# Side-chain substitutions in a minibinder against a YlbF family regulator

Target, a YlbF family regulator: MASVYELARNLGEELKNTPQVMELMSAKKAYEESPEIAAAVEEYTRLHQEFEAKMQKGGISAEEQKAFSEDMAKRGEEIRNNKIAADLFAAEMNFNNFMNSIFTIVTSTLTGEEPAESGCSPSACASCGGGCH

Starting minibinder: SDEERELERKKRLFSFRAFMHAIDAVKAIKKAKSLKERLGIAASALQAFGTFVAEEPEAVEKSDVKNFTSTVVNAALLPN

Predicted complex (target, then binder):
């Protein structure tokens, strides 16, 4: 009889073959290997470090800090909108949802309860008059 | 060395990823209508971050963990 630890190892091996994990690993590799992404992140990091150094010296106005924050937010969104970065963030979300589903199967098996699908309990939905909005 | 340069590159790429995930969590928390919902979003974000740390522990700086955690928790606890 396989131990709990052996079953967990077997699950890890099977997860490697799922589309969710394969897509995540492919997207991570593309992200880590992209010279465009690496250059953009390095530039972002340099600008952030330069502004932090100015703040440490003092004399930065509230207007300057706001302008910097807005510029960095725009630069961060530009990096995220790059297809390679966007694919990674989407793959991470898909993987996290998938792993949550696996965890729900494990916990529902332990308790003997069937997972709630809608997030509304039957009594709460009955009280709401048939709609949970 | 080449190994040190590769590690520093991975650290920068991880730190940017973590920062963007923190921003996403804050945006979701700010849209939440109740403290319970804000705390739920924060808990989910911290759990997802823990998965990322476990996946690439060598790329993680201690400051990444502290910054992510404080950013998400403060957003959940402070009024908009």
């Amino acid at each position: 009889m396989a131990s709990v630890y052996e079953l967990a190892r077997n699950l890890g091996e099977e997860l490697k073959n799922t589309p969710q994990v394969m897509e995540l690993m492919s997207a991570k590799k593309a992200y880590e290997e992209s010279p465009e992404i690496a250059a953009a992140v390095e530039e972002y990091t340099r600008l952030h470090q330069e502004f932090e150094a100015k703040m440490q010296k003092g004399g930065i106005s509230a207007e300057e800090q706001k302008a910097f924050s807005e510029d960095m937010a725009k630069r961060g969104e530009e990096i995220r909108n790059n297809k390679i970065a966007a694919d990674l963030f989407a793959a991470e979300m898909n993987f996290n949802n998938f792993m949550n589903s696996i965890f729900t199967i494990v916990t529902s098996t332990l308790t003997g309860e069937e997972p709630a699908e809608s997030g509304c309990s039957p009594s709460a939905c009955a009280s709401c008059g048939g709609g949970c909005h | 060395s080449d190994e040190e340069r590769e590690l520093e590159r991975k650290k920068r790429l991880f730190s940017f990823r973590a920062f963007m995930h923190a921003i996403d969590a804050v945006k979701a928390i700010k849209k939440a209508k109740s403290l319970k919902e804000r705390l739920g979003i924060a808990a989910s974000a911290l759990q997802a971050f823990g998965t990322f740390v476990a996946e690439e522990p060598e790329a993680v700086e201690k400051s990444d963990v502290k910054n992510f955690t404080s950013t998400v928790v403060n957003a959940a606890l402070l009024p908009n």

All structures were computed, and every effect on binding is a prediction rather than a measurement.

## Charged and aromatic positions on binder helix 1

Round 1 combined p.Arg17Lys and p.Lys27Thr in the binder. Arg17 had lain against target Tyr31 and Leu88, near the like charge of Lys28, and formed a salt bridge with Glu92; binder Lys27 had paired with target Glu77. With both substitutions in place, the target was predicted to be engaged far worse than by the starting design, which remained the template (the best design so far). The variant could not be placed reliably. Disturbing either salt bridge may have contributed.

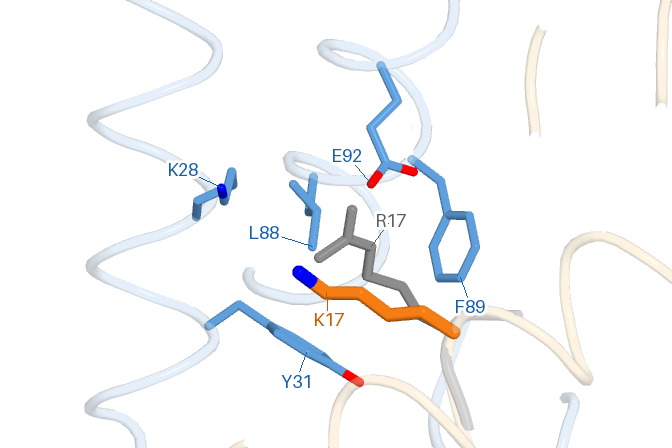
Substitution p.Arg17Lys overlaid on the earlier pose, with the old side chain gray, the new one orange, and target residues including Tyr31, Leu88 and Glu92 blue. These views use one predicted model apiece and draw its polar contacts as dashes; the text counts only contacts that most of the models share.

Round 2 tested p.Arg9Phe, replacing an arginine that hydrogen-bonded to the backbone of target Glu32. The variant was annotated as lowering predicted affinity and was set aside. No dependable binding geometry emerged, but phenylalanine cannot donate that bond, which may explain the decline.

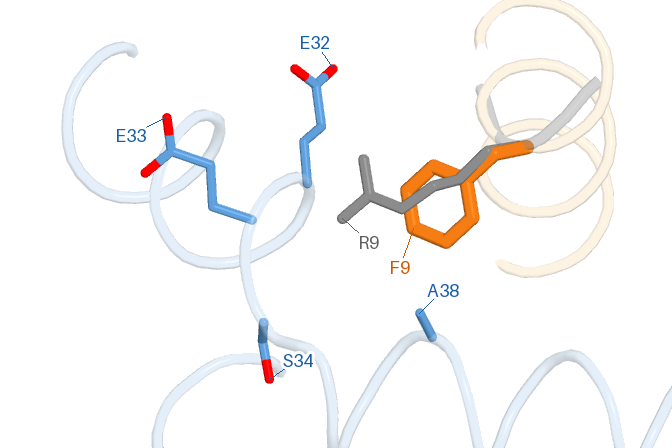
Substitution p.Arg9Phe overlaid on the earlier pose, beside target Glu32 and Ala38.

Round 3 introduced p.Phe19Glu where the binder's ring had rested against target Tyr44. In this variant, the modeled interaction with the target was greatly strengthened, and it became the template. Glu19 kept the contact with Tyr44 and added a hydrogen bond to it. Binder Arg9, Arg12 and Phe16 gained contacts with target Ala38, Glu42 and Arg80, respectively, while binder Met20 lost target Gly76. Removing the bulky ring may have let the helix settle more favorably.

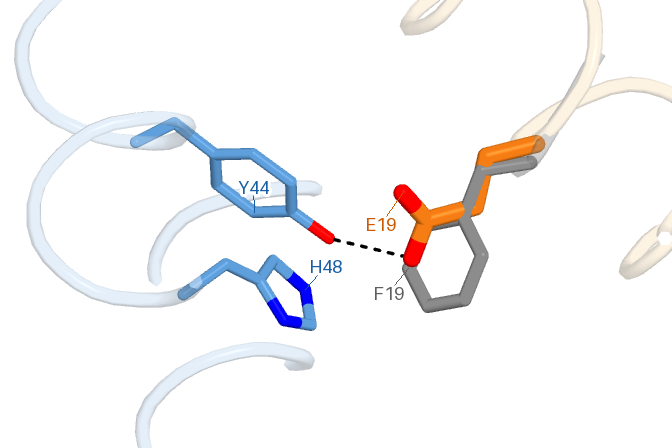
Substitution p.Phe19Glu with target Tyr44 and His48.

Round 4 applied p.Glu19Trp to that new hydrogen-bonding partner of target Tyr44. With tryptophan in place, the target was predicted to be engaged worse than by the template, so Glu19 stayed. Trp19 only grazed Tyr44, again suggesting that a large aromatic side chain fitted poorly here.

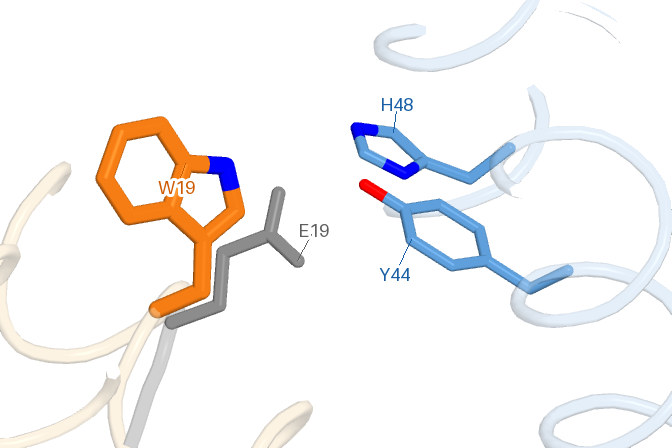
Substitution p.Glu19Trp with target Tyr44 and His48.

## Binder helix 2 and the contact with target Tyr44

Round 5 paired p.Ser44Phe with p.Phe52Met on helix 2. Binder Ser44 had made no consistent contact, whereas Phe52 had leaned on target Glu92. The variant was annotated as enhancing predicted affinity, and both substitutions entered the template. Binder Phe44 lay against target Asn96 and Asn100, while Met52 scarcely reached target Glu92. An aromatic face can cover flat amide groups beyond the reach of serine, a plausible source of the gain, although neither substitution was tested alone.

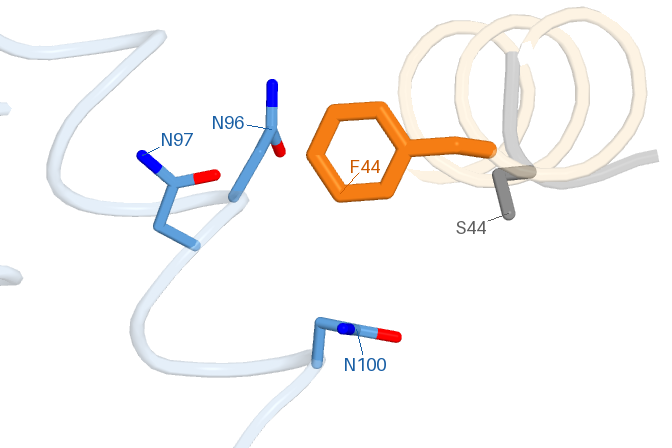
Substitution p.Ser44Phe with target Asn96, Asn97 and Asn100.

Round 6 examined p.Glu19Val, replacing the helix 1 glutamate that touched and hydrogen-bonded to target Tyr44. In this variant, the computed interaction was essentially preserved, and the template kept Glu19. Valine made only marginal contact with Tyr44. The hydrogen bond therefore appeared dispensable, and the gain in round 3 more likely reflected removal of the ring.

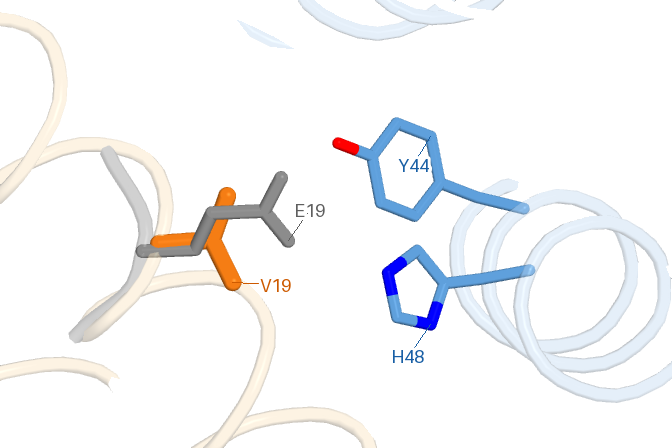
Substitution p.Glu19Val with target Tyr44 and His48.

## The surface around target Tyr31, Val41 and Glu92

Round 7 combined p.Arg17Leu and p.Glu55Asp. Binder Arg17 had contacted target Tyr31 and Leu88 and paired with Glu92, while binder Glu55 had paired with target Lys28. With these substitutions in place, predicted engagement was far worse than for the template, and both were dropped. The binder shifted, and Leu17 merely brushed target Leu88, Phe89 and Glu92. Asp55 kept its salt bridge but approached the like charge of target Glu92. Leaving that glutamate without its arginine and beside another acid probably hurt.

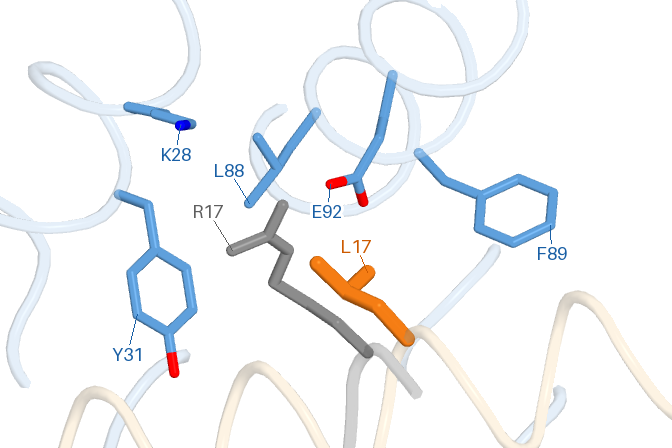
Substitution p.Arg17Leu with target Tyr31, Leu88, Phe89 and Glu92.

Round 8 joined p.Arg9Met to p.Leu13Tyr. Arg9 had bonded to the backbone of target Glu32 and touched Ala38; binder Leu13 had nestled against target Tyr31 and Val41, with a backbone hydrogen bond to Tyr31. The variant was annotated as sharply lowering predicted affinity and was not retained. Met9 touched target Ala38 and Glu42, and Tyr13 spread across target Tyr31, Glu32, Ala38 and Val41, but both hydrogen bonds disappeared. Broader contact apparently did not compensate.

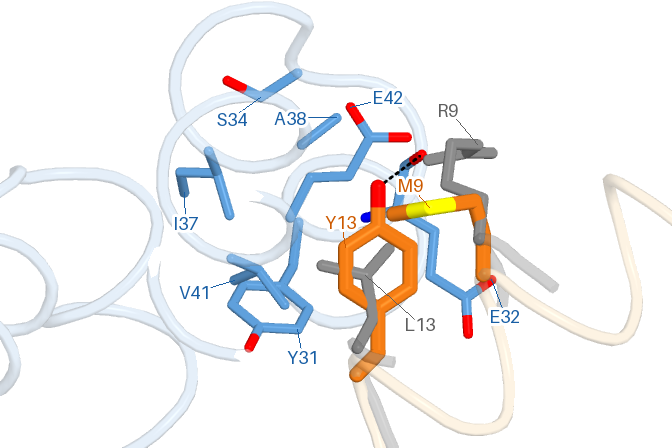
Substitutions p.Leu13Tyr and p.Arg9Met with target Tyr31, Glu32, Ala38, Val41 and Glu42.

Round 9 tested p.Arg17Asn with p.Glu19Val, replacing the binder's partners for target Glu92 and Tyr44, respectively. In this variant, the modeled interaction was greatly weakened, and the template stood. Asn17 hydrogen-bonded to Glu92 but lacked arginine's packing, Val19 hardly met Tyr44, and binder Phe16 lost target Arg80. Because p.Glu19Val alone had been neutral, the shorter, uncharged asparagine was the likely cause.

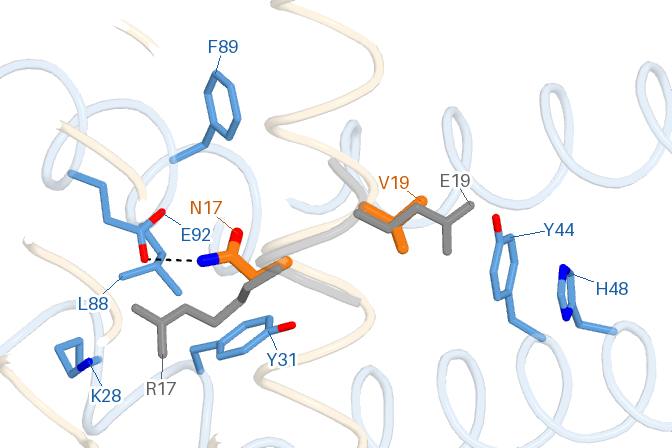
Substitutions p.Arg17Asn and p.Glu19Val with target Tyr31, Tyr44, Leu88 and Glu92.

Round 10 combined p.Phe16Ile and p.Phe44Tyr. Binder Phe16 had sat among target Val41, Tyr44, Gly76, Ile79 and Arg80, and binder Phe44 against target Asn96 and Asn100. With this pair in place, the target was predicted to be engaged far worse than by the template, and neither was kept. The variant's placement was too uncertain for contacts to explain the result. Isoleucine may have underfilled the space beside target Gly76, but an effect of the tyrosine hydroxyl could not be excluded.

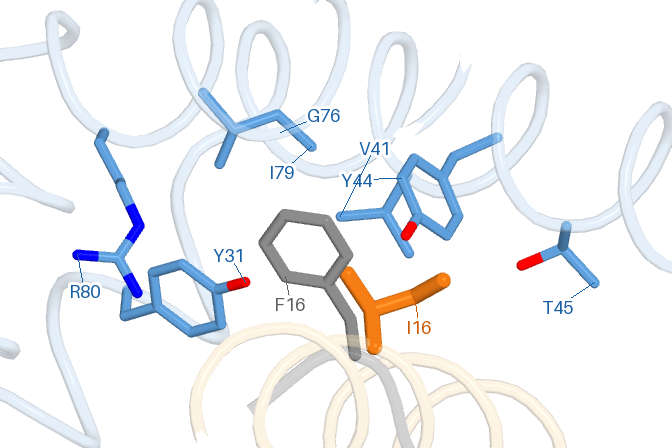
Substitution p.Phe16Ile with target Val41, Tyr44, Gly76, Ile79 and Arg80.

Round 11 introduced p.Arg17Ile alone, replacing the side chain that spanned target Tyr31, Leu88 and Glu92. The variant was annotated as strongly affinity-lowering in the predictions and was discarded. Ile17 contacted target Leu88 and Phe89 but offered Glu92 no salt bridge. As in round 7, binder Leu13 gained target Leu88 while losing Val41 and its backbone bond to Tyr31. Arginine thus seemed to supply both a complementary charge and the reach to keep neighboring contacts aligned.

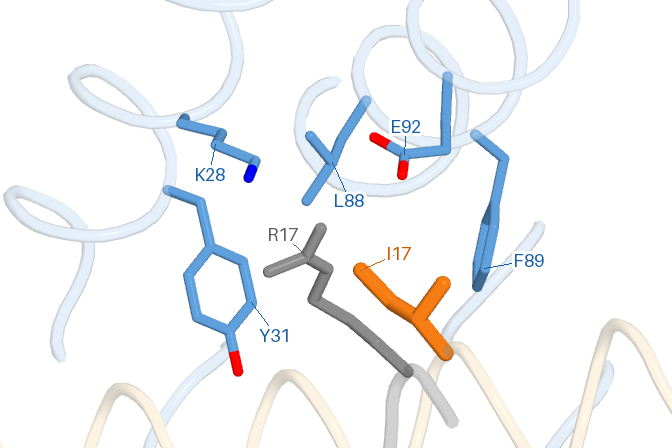
Substitution p.Arg17Ile with target Tyr31, Leu88, Phe89 and Glu92.

## The end of binder helix 2 and the face of helix 1

Round 12 paired p.Glu55Trp with p.Glu56Gln. Binder Glu55 had formed a salt bridge with target Lys28, and Glu56, in the adjoining loop, had lain near the like charge of target Glu32. In this variant, the computed interaction was roughly preserved, leaving the template unchanged. Trp55 rested on target Met25, and Gln56 hydrogen-bonded to target Glu32. These contacts may have offset the lost salt bridge.

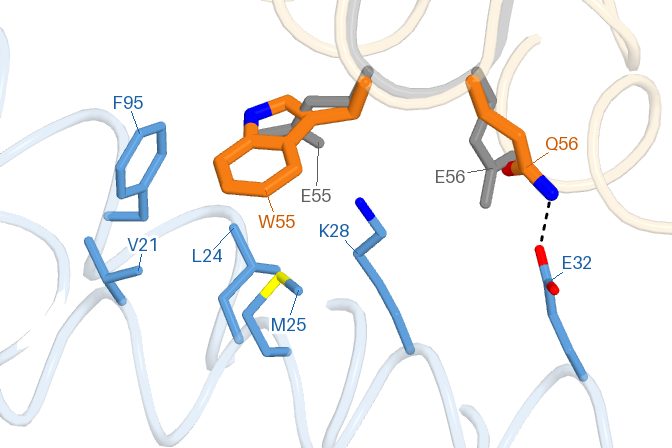
Substitutions p.Glu55Trp and p.Glu56Gln with target Met25, Lys28, Glu32 and Phe95.

Round 13 tested p.Leu13His with p.Met20Glu. Leu13 had contacted target Tyr31 and Val41, and Met20 had covered target Arg80 and Phe89. With both in place, predicted engagement fell far below that of the template, and the pair was rejected. Modeling gave no trustworthy arrangement of the complex. Burying polar groups at two formerly hydrophobic positions was probably costly, though their shares remained unknown.

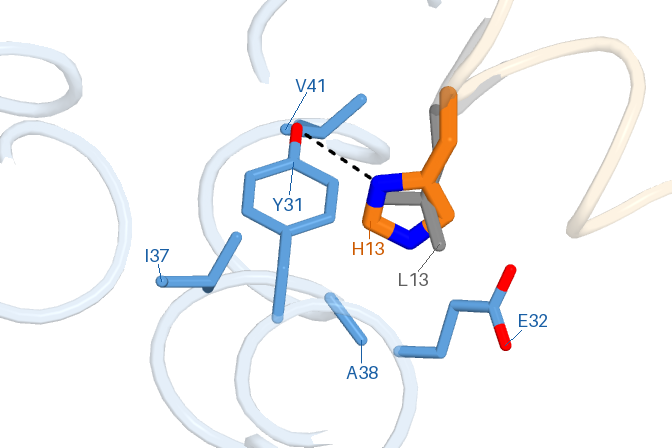
Substitution p.Leu13His with target Tyr31, Glu32 and Val41.

Round 14 applied p.Glu55Leu to the binder glutamate paired with target Lys28. The variant was annotated as affinity-enhancing in the predictions and became the template. Leu55 settled against target Phe95, while binder Arg17 gained contact with target Phe89 and binder Glu56 with target Lys28. Leucine probably suited the nonpolar ring, and a salt bridge from Glu56 meant that Lys28 still had an acidic partner.

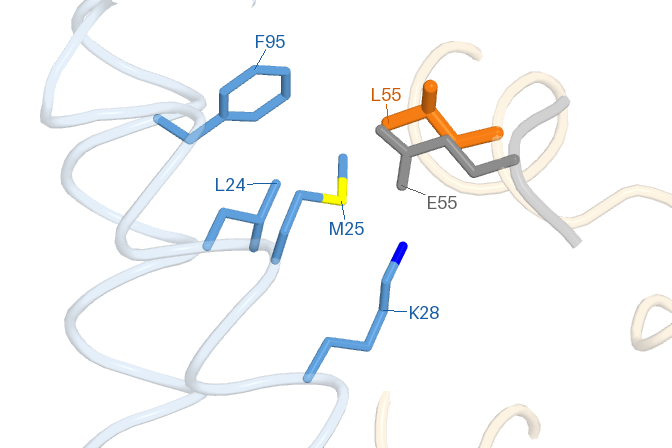
Substitution p.Glu55Leu with target Leu24, Met25, Lys28 and Phe95.

Round 15 combined p.His21Leu and p.Asp24Ile. Binder His21 had touched target Phe89 and hydrogen-bonded to Glu92, and binder Asp24 had formed a salt bridge with target Arg80. In this variant, the modeled interaction was greatly weakened, so neither substitution was carried forward. Leu21 only skimmed Phe89, and Ile24 lay against Arg80 and Phe89. The binder shifted, bringing its Lys27 near the like charge of target Arg80 and separating its Phe16 and Met20 from target Phe89. The lost polar bonds had probably helped to orient the helix.

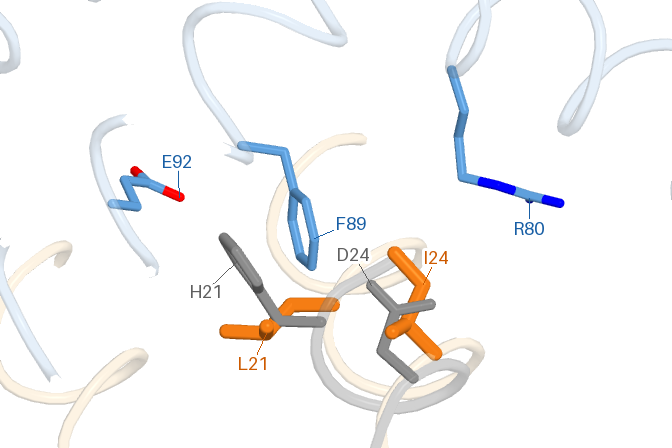
Substitutions p.Asp24Ile and p.His21Leu with target Arg80, Phe89 and Glu92.

Round 16 paired p.Leu13Val with p.Phe44Leu. Leu13 had contacted target Tyr31, Glu32 and Val41, and binder Phe44 had covered target Asn96, Asn97 and Asn100. With these substitutions in place, the target was predicted to be engaged far worse than by the template, which was retained. Val13 touched only Tyr31, without the backbone hydrogen bond, and Leu44 only Asn100. Both smaller side chains appeared to lack reach, although their effects were not separated.

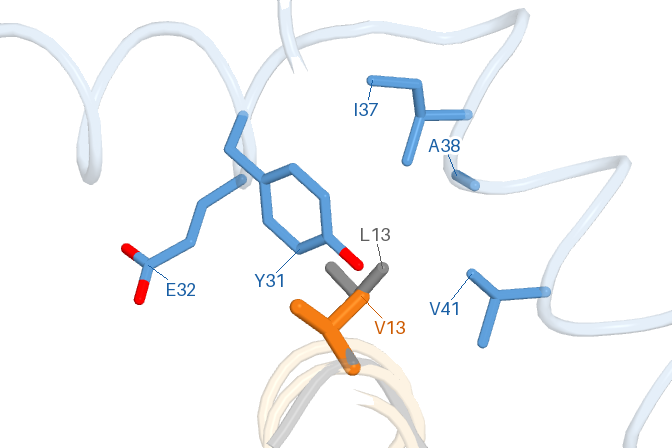
Substitution p.Leu13Val with target Tyr31, Glu32 and Val41.

## The interface as a whole

The best design overall was the round 14 variant, carrying p.Phe19Glu, p.Ser44Phe, p.Phe52Met and p.Glu55Leu. Its predicted binding was far better than that of the starting design.

Final minibinder: SDEERELERKKRLFSFRAEMHAIDAVKAIKKAKSLKERLGIAAFALQAFGTMVALEPEAVEKSDVKNFTSTVVNAALLPN

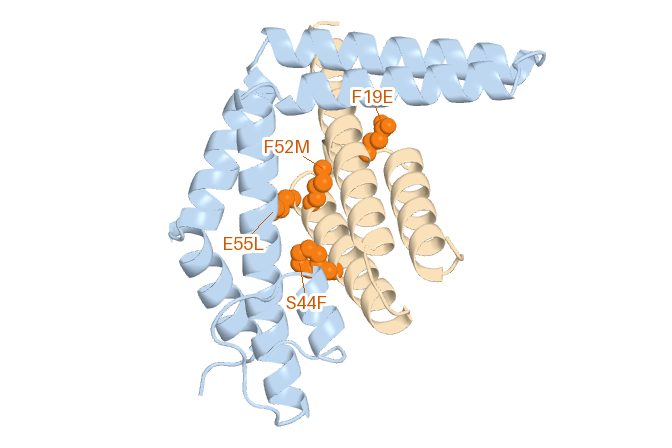
The final complex, with the target pale blue, the binder pale orange, and side chains that differ from the start shown as orange spheres.

The predictions favored a binder whose helix 1 combined hydrophobic packing with well-placed polar groups. Leu13 fitted target Tyr31 and Val41, Phe16 filled the space around target Gly76 and Ile79, and Met20 covered target Arg80 and Phe89. The clearest polar preference was for Arg17, whose long, charged side chain lay along target Tyr31 and Leu88 and paired with Glu92. Binder Arg9, His21 and Asp24 supplied bonds to the target's Glu32 backbone, Glu92 and Arg80, respectively. Support for binder positions 13, 16, 20, 21 and 24 came only from paired substitutions.

On helix 2, the predictions favored leucine at position 55 against target Phe95 and, less certainly, phenylalanine at position 44 against target Asn96, Asn97 and Asn100. Binder position 19 accepted either glutamate or valine. The models argued against large aromatics at binder positions 9 and 19, replacing Arg17, resizing or adding polarity to the hydrophobic anchors, and exchanging the polar partners of target Arg80 and Glu92 for nonpolar side chains.